The target was a DUF1893 domain-containing protein from an Oscillospiraceae bacterium.

Target sequence: MSVNLTKAREILAGGGFTFAAFNGETALTDDRRGVKPLLDILDRGETLRGFSAADKVVGKAAAFLYVLLDVNEIYADVISGHALSVLEEHNVHAEYSVLTEAVKNRAGTGFCPMETAVLGENVPESALEKIRAEIIELSRNKN

Starting antibody Fv, each chain numbered sequentially: VH: EVQLLESGGGLVQPGGSLRLSCAASGFTLSSYVMAWVRQAPGKGLEWVSLLGFIRGRTYYADSVKGRFTISRDNSKNTLFLQMNRLRVEDTAVYFCVRLNHDKPGAFDLWGRGTLVTVSS VL: DIQMTQSPSTLSASVGDRVTMTCRASQTVLKYLAWYQQKPGKAPKLLIYQASSLQSGIPSRFSGSGSGTEFTLTISSLQPDDVATYYCQQSGSGFTFGLGTKVEIK

Predicted starting complex, target first:
């Protein structure tokens, strides 16, 4: 495990964060669940090149976003098999504590809607379009 | 007015090379996922290659991987397809296409196409 | 690879008729299915995306339905301008097109 990944894991564990990243100089943190932290970085036109990231839960959708952000490596407390396959295909080194079949919705009754939307997807840019569409659909259903 | 215009098609022998160009107007090409789709004479449509707008990642159908290279020149608002080691089965009209992020997986803008003929 | 089967391959109808054509995927593509119209010598034109959403500028006589593996394109009242070949295309996994349905006027 690299020095940067070890530091990112420490930052994740030491706070109420869901996401932490470190590049040797700068630390990034976020406490929001889901893919929103990663989407915001993409939407700002920014990258995770040079960063090691630590994350509470990495599903297939988050894995595609990590690939698009050019992250050096990740650690996940929980990772899905689908997510691991995406990261491996795109040569992103991943370490994890728990490997699961799939990421569940908040109720625990089924797969996360984001995971369902990208389950058959193999192209990160196509996945991004589906992720953005699902975010819009989920915001409509809050009302 | 929003449009795509392909050029660079022609007759080439097996093993030869061609470079297709696609000039975009009315929109910034680098803000969209762009692709090439081909249609063999009298046949259906086949996706060939895709260029992402984030980091310019490239993707290829298995039938062309290692032989074709998709790229763009942002200063000219132009997409390219470099086709090497051409085969008879690459004979087709090649369309430049755009994916719109509001229409996941659908090609909302098509060029007129350019014909590539690979024949001895 | 997901295979797309369109039927019928050719369809003849009169002006004003309701026309229906189908597209079947070899495995589920959820709602990620598009329909295109192509006239001879021209590029395809997007009609329907996400199975049932009508593209801007397309006449309301066109409609799409279905999800999973079975999809339908309907023209509620066939017009002379609708003579074309219609293709479905899935994007649930990769991008695969059907072989088309050619629509003719009797």
């Amino acid at each position: 495990m690299s020095v940067n990944l070890t530091k990112a894991r420490e930052i994740l564990a030491g706070g109420g964060f869901t996401f932490a990243a470190f590049n040797g100089e700068t630390a990034l943190t976020d406490d929001r669940r889901g893919v929103k932290p990663l989407l915001d970085i993409l939407d700002r036109g920014e990258t995770l090149r040079g960063f090691s990231a630590a994350d509470k839960v990495v599903g297939k959708a988050a894995a595609f976003l990590y690939v698009l952000l050019d992250v050096n490596e990740i650690y996940a407390d929980v990772i899905s098999g689908h997510a691991l396959s995406v990261l491996e295909e795109h040569n992103v080194h991943a370490e994890y504590s728990v490997l699961t079949e799939a990421v569940k919705n908040r109720a625990g009754t089924g797969f996360c809607p984001m995971e369902t939307a990208v389950l058959g997807e193999n192209v990160p840019e196509s996945a991004l379009e589906k992720i953005r569409a699902e975010i819009i659909e989920l915001s409509r259903n809050k009302n | 007015e929003v449009q795509l215009l392909e050029s660079g098609g022609g007759l080439v022998q097996p093993g030869g090379s061609l470079r297709l160009s696609c000039a975009a107007s009315g929109f910034t090409l680098s803000s969209y996922v762009m692709a090439w789709v081909r249609q063999a004479p009298g046949k259906g449509l086949e996706w060939v290659s895709l260029l992402g707008f984030i980091r310019g990642r490239t993707y290829y159908a298995d039938s062309v991987k290692g032989r074709f290279t998709i790229s763009r020149d942002n200063s000219k608002n132009t997409l390219f397809l470099q086709m090497n080691r051409l085969r008879v089965e690459d004979t087709a009209v090649y369309f430049c296409v755009r994916l719109n992020h509001d229409k996941p997986g659908a090609f909302d803008l098509w060029g007129r196409g350019t014909l590539v003929t690979v024949s001895s | 690879d997901i295979q797309m089967t369109q039927s019928p391959s050719t369809l003849s109808a009169s002006v004003g008729d309701r026309v229906t054509m189908t597209c079947r995927a070899s495995q589920t593509v959820l709602k990620y299915l598009a329909w295109y119209q192509q006239k001879p010598g021209k590029a395809p034109k997007l009609l329907i995306y996400q199975a049932s959403s009508l593209q801007s500028g397309i006449p309301s006589r066109f409609s799409g339905s279905g999800s999973g593996t079975e999809f339908t394109l309907t023209i509620s009242s066939l017009q002379p301008d609708d003579v074309a070949t219609y293709y479905c295309q899935q994007s649930g996994s990769g991008f695969t097109f059907g072989l088309g349905t050619k629509v003719e006027i009797k």

None of these antibodies was made or assayed, so every structure and binding effect is a prediction.

The first mutant was heavy-chain Y59E/light-chain G92S. The tyrosine, in CDR-H2, lay against target V123, P124 and E125 and hydrogen-bonded to E125, while the backbone of the CDR-L3 glycine bonded to target K130. This was a poorer predicted binder than its parent, the starting design. It could not be placed reliably on the target. Trading a ring for a carboxylate beside target E125 was plausibly unfavorable, although the serine may have contributed.

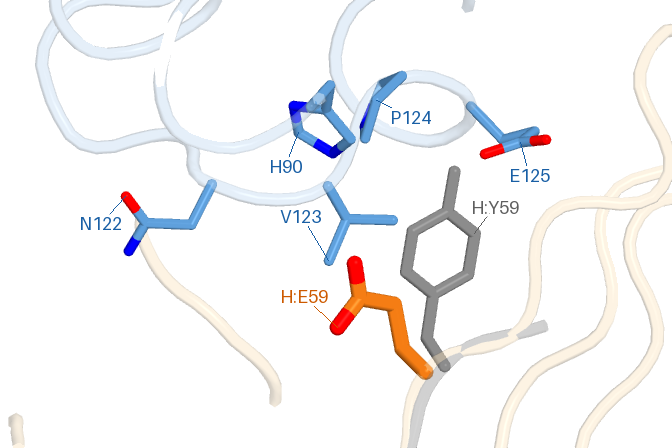
Heavy-chain Y59E is overlaid on the parent's pose near target V123, P124 and E125, with the old side chain gray, the new one orange and target residues blue. Here and below, any dashes link polar atoms that lie close in one sampled model; the text follows the consensus of the predictions, so the two can differ.

Heavy-chain Y59H/light-chain Y32L replaced the same tyrosine along with one in CDR-L1 that rested on target K130. The pair also made a poorer predicted binder. Its binding mode was uncertain, so it was only an inference that the smaller side chains covered the target less well than one or both tyrosines.

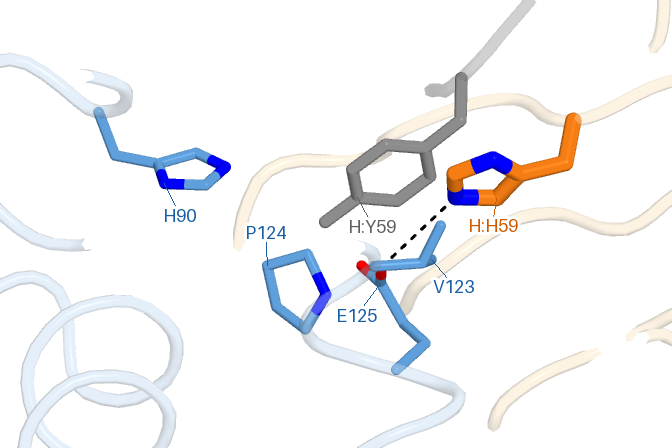
Heavy-chain Y59H is shown with target H90, V123, P124 and E125.

In CDR-H3, heavy-chain H101F changed a histidine that just grazed target E129. The mutant was a poorer predicted binder than the parent. No dependable geometry emerged, but phenylalanine cannot hydrogen-bond to a carboxylate and may have been a less suitable neighbor for the glutamate.

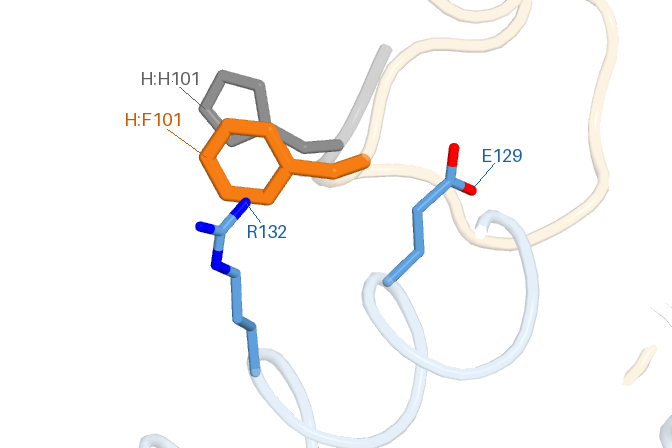
Heavy-chain H101F appears beside target E129 and R132.

Heavy-chain V33L lengthened a CDR-H1 side chain that had scarcely reached target E125 and E129. The result was a far better predicted binder, and it became the parent. The leucine settled against target E125 and S126, suggesting that the extra carbon closed a gap over that helix. Its neighbors adjusted too: heavy-chain L50 met target V123, and heavy-chain F53 met target E125 and L128. Heavy-chain I54 left target L42, and heavy-chain Y59 no longer leaned on target E125.

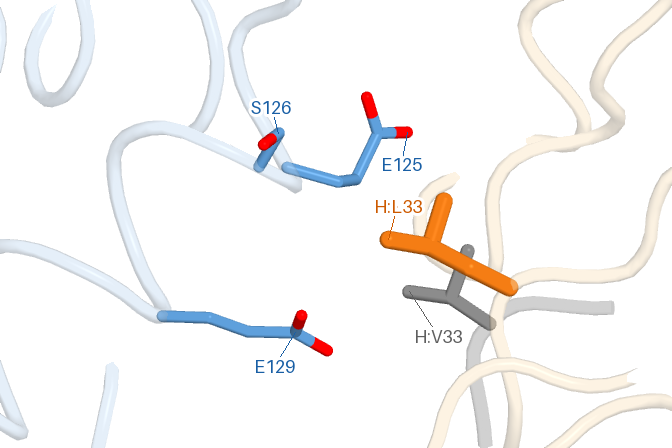
Heavy-chain V33L is drawn with target E125, S126 and E129.

Next came heavy-chain I54S, at a CDR-H2 isoleucine that now sat against target L68 and E125. It was a far poorer predicted binder. Serine held no lasting contact, heavy-chain F53 came off target L128, and heavy-chain H101 lost a hydrogen bond to target E129. Salt bridges appeared elsewhere, including one from heavy-chain R57 to target D70, but apparently could not replace the isoleucine's nonpolar bulk.

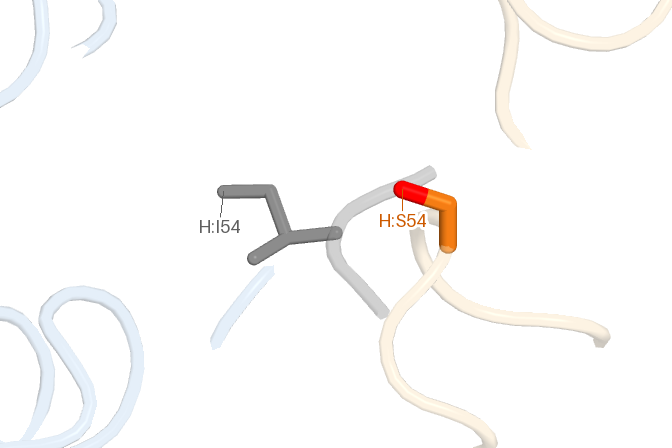
Heavy-chain I54S is shown with the parent laid onto the mutant's pose and no target residue near enough to draw.

Heavy-chain R57S/light-chain L30F altered a CDR-H2 arginine that hydrogen-bonded to the backbone of target V67 and a CDR-L1 leucine touching target T116 and A117. Predicted binding was essentially unchanged, and the parent was kept. The serine found no stable partner, while the phenylalanine lay on target T116 and L119, and heavy-chain R55 moved against target V67 and L68. Either both changes mattered little or their effects offset each other.

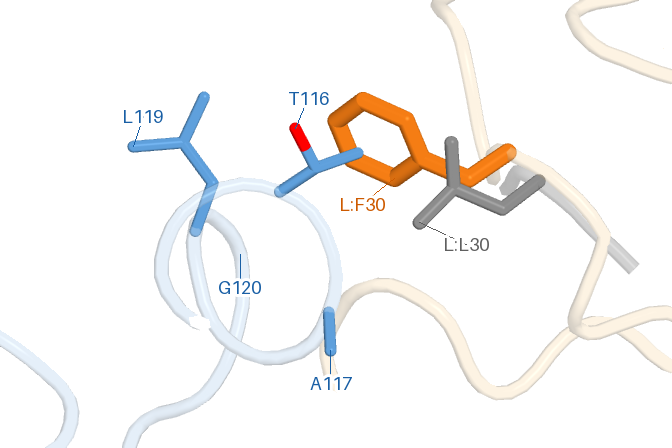
Light-chain L30F is seen with target T116, A117, L119 and G120.

Light-chain L30T/G94F changed that same leucine together with a CDR-L3 glycine that had no consistent contact. This mutant was a better predicted binder and took over as the parent. The threonine only brushed target T116 and L119, whereas the new phenylalanine covered N122 and V123 in a target loop. Among other shifts, light-chain K31 gained a salt bridge to target E134. Putting a ring where there had been no side chain seemed the likelier source of the gain, though neither change was tried alone.

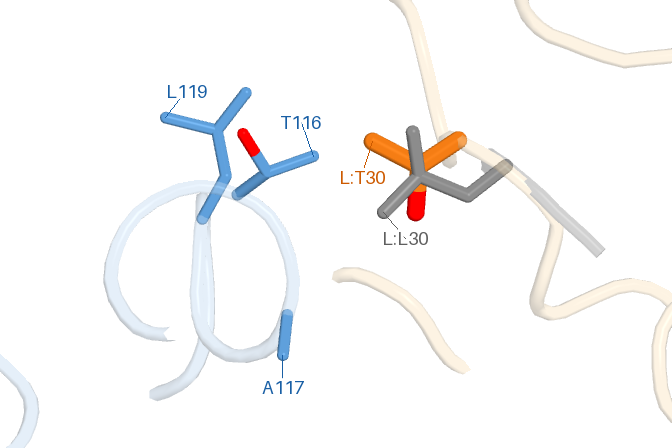
Light-chain L30T is shown near target T116, A117 and L119.

Heavy-chain H101K/P104Y returned to CDR-H3, where the histidine hydrogen-bonded to target E129 and the proline fitted against the helix at target E129, K130 and A133. Together the changes gave a poorer predicted binder. Despite its complementary charge, the lysine hardly engaged target E129. The tyrosine touched target E129 and A133 and made a backbone hydrogen bond to E129, but gave up K130, and the salt bridge from light-chain K31 to target E134 disappeared. The compact original residues may simply have fitted this helix more closely.

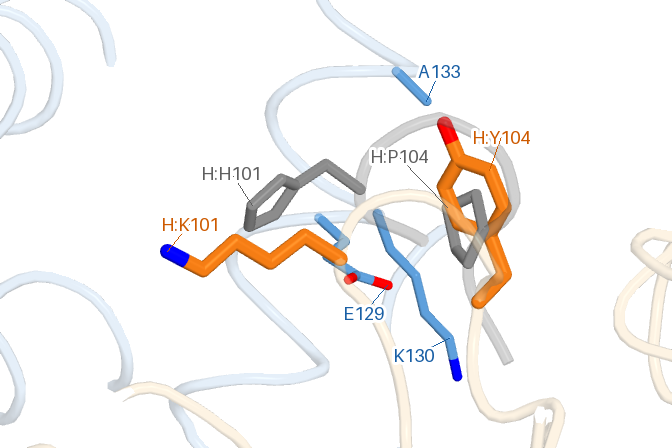
Heavy-chain H101K/P104Y is drawn with target E129, K130 and A133.

In heavy-chain F53Y/light-chain G92F, the outgoing phenylalanine had rested on target E125 and bonded to it through its backbone, and the glycine had shared a main-chain hydrogen bond with target E121. A better predicted binder resulted, and both changes passed into the parent. The tyrosine kept the contacts with target E125 and added a hydrogen bond to E129. The new light-chain phenylalanine lay over target L119 and G120 in place of the main-chain bond. Either the hydroxyl beside an acid or the wider coverage of the loop could have accounted for the improvement, and both may have helped.

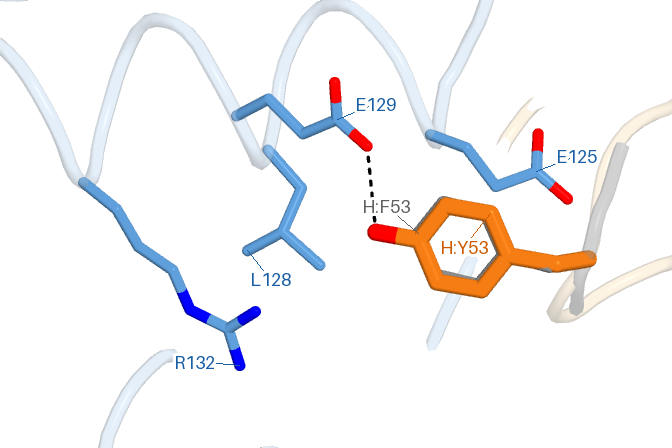
Heavy-chain F53Y appears with target E125, L128, E129 and R132.

Heavy-chain I54L/light-chain F94G swapped the isoleucine on target L68 and E125 for its isomer and removed the ring from target N122 and V123. Compared with the parent, it was a far poorer predicted binder. The leucine retained the isoleucine's partners, but the glycine made no persistent contact. Hydrogen bonds from light-chain S93 to target N122 and from light-chain Y32 to the backbone of target A117 were also lost. That pointed toward the missing ring, without excluding a cost from leucine's different branching.

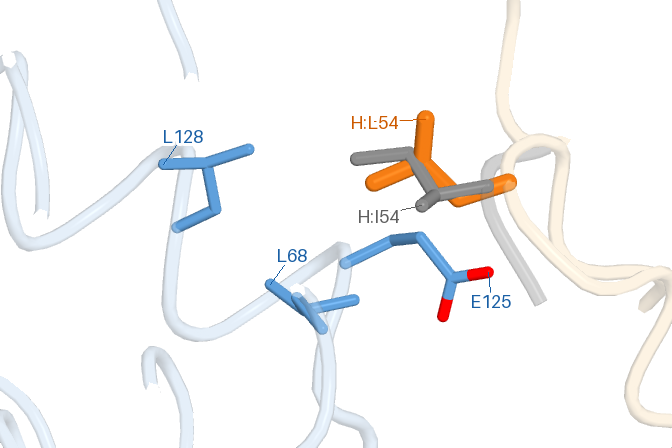
Heavy-chain I54L is shown with target L68, E125 and L128.

Heavy-chain G52K put a long cationic side chain on a CDR-H2 glycine at the very edge of contact with target E125. This single change produced a far poorer predicted binder. The complex had no well-defined arrangement to explain why. Possibly there was no room for lysine, or the loop needed glycine's backbone freedom, whatever the attraction of the nearby acid.

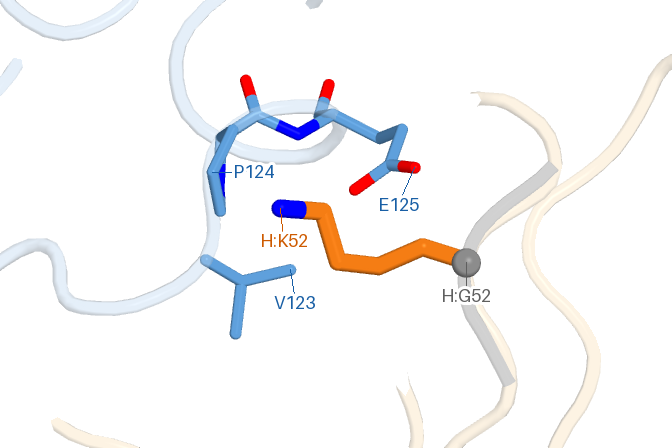
Heavy-chain G52K is superposed on the parent's pose beside target V123, P124 and E125.

Heavy-chain Y53T/R55Y stayed in that loop. The tyrosine had engaged target E125 and E129, and the arginine had lain along target L68 and D70, forming a salt bridge with D70 close to the like charge of target R49. The mutant proved a far poorer predicted binder. Threonine kept only the backbone bond to target E125, while the new tyrosine touched target L68 and D70 and bonded to the L68 backbone. Losing the ring at heavy-chain position 53 was a plausible cause, but so were the lost charge and altered shape at position 55.

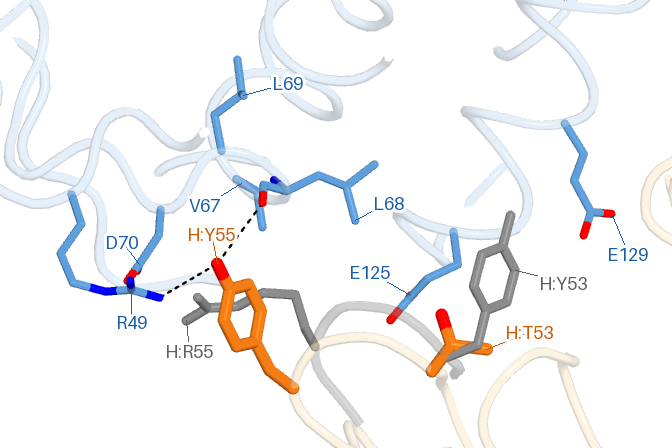
Heavy-chain Y53T/R55Y is seen among target residues including R49, L68, D70, E125 and E129.

Heavy-chain R55N changed only that arginine, the partner of target L68 and D70. It was neither a better nor a poorer predicted binder, so the parent stood. Asparagine preserved just the backbone hydrogen bond to target E125, and heavy-chain H101 lost its bond to target E129. The salt bridge therefore seemed to be worth little, perhaps because repulsion from target R49 offset it. This made Y53T the stronger suspect in the preceding mutant, although tyrosine at heavy-chain position 55 could have carried its own penalty.

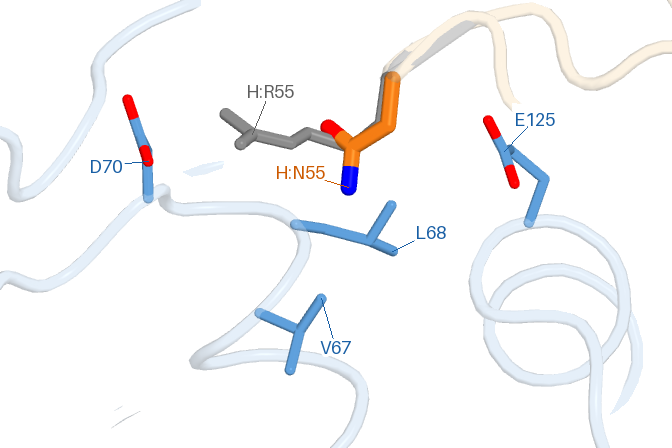
Heavy-chain R55N is drawn with target V67, L68, D70 and E125.

Heavy-chain R57N/light-chain F94Y replaced an arginine that by now formed a salt bridge with target E89 and a hydrogen bond with H90, and added a hydroxyl to the ring on target N122 and V123. Predicted binding stayed about level, and the changes were not kept. The asparagine only skimmed target H90, while the tyrosine covered the same loop residues as phenylalanine had. The ring seemed to be what counted, and the arginine's contacts again looked dispensable.

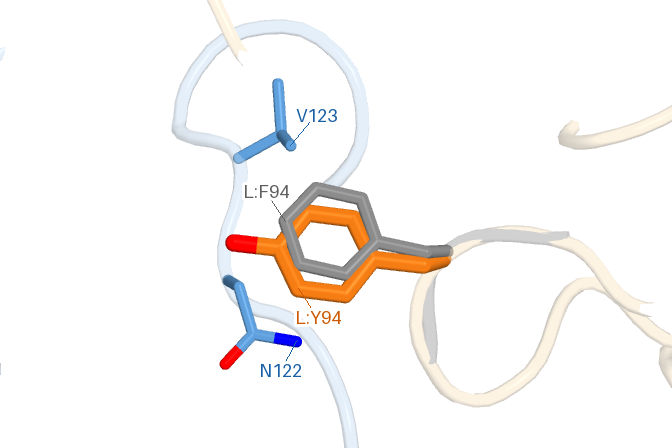
Light-chain F94Y is shown with target N122 and V123.

The best design overall carried heavy-chain V33L/F53Y and light-chain L30T/G92F/G94F. It was a far better predicted binder than the start, with a confidently modelled interface.

Its sequence: VH: EVQLLESGGGLVQPGGSLRLSCAASGFTLSSYLMAWVRQAPGKGLEWVSLLGYIRGRTYYADSVKGRFTISRDNSKNTLFLQMNRLRVEDTAVYFCVRLNHDKPGAFDLWGRGTLVTVSS VL: DIQMTQSPSTLSASVGDRVTMTCRASQTVTKYLAWYQQKPGKAPKLLIYQASSLQSGIPSRFSGSGSGTEFTLTISSLQPDDVATYYCQQSFSFFTFGLGTKVEIK

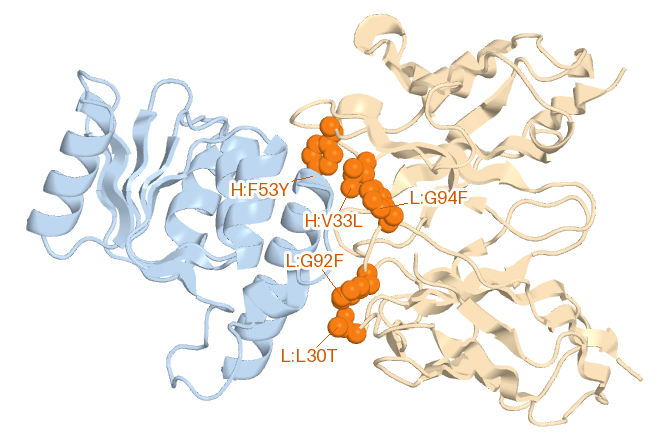
The whole final complex is shown with the target pale blue, the binder pale orange and the side chains that differ from the start as orange spheres.

Taken together, the predictions favored a close fit over the target loop from L119 to V123 and the helix that follows it, especially around E125 and E129. On the heavy chain, the clearest preference was for leucine over valine at position 33, reaching target E125 and S126. They also favored glycine at heavy-chain 52, an aromatic side chain such as tyrosine at 53, and a branched hydrophobe such as isoleucine at 54, against target L68. On the light chain they favored phenylalanine or tyrosine at 94 and probably phenylalanine at 92, both lying on the target loop. Heavy-chain Y59, H101 and P104 and light-chain Y32 were best retained, though of these only the histidine was changed on its own.

Heavy-chain 55 and 57 accepted smaller neutral polar residues, and light-chain 30 also appeared tolerant. The predictions argued against stripping rings or nonpolar bulk from the central contacts, and against choosing residues by charge alone. Acidic as this surface is, the mutants that put lysine beside a target glutamate were poorer predicted binders, while the salt bridges to target D70 and E89 could each be given up at little predicted cost.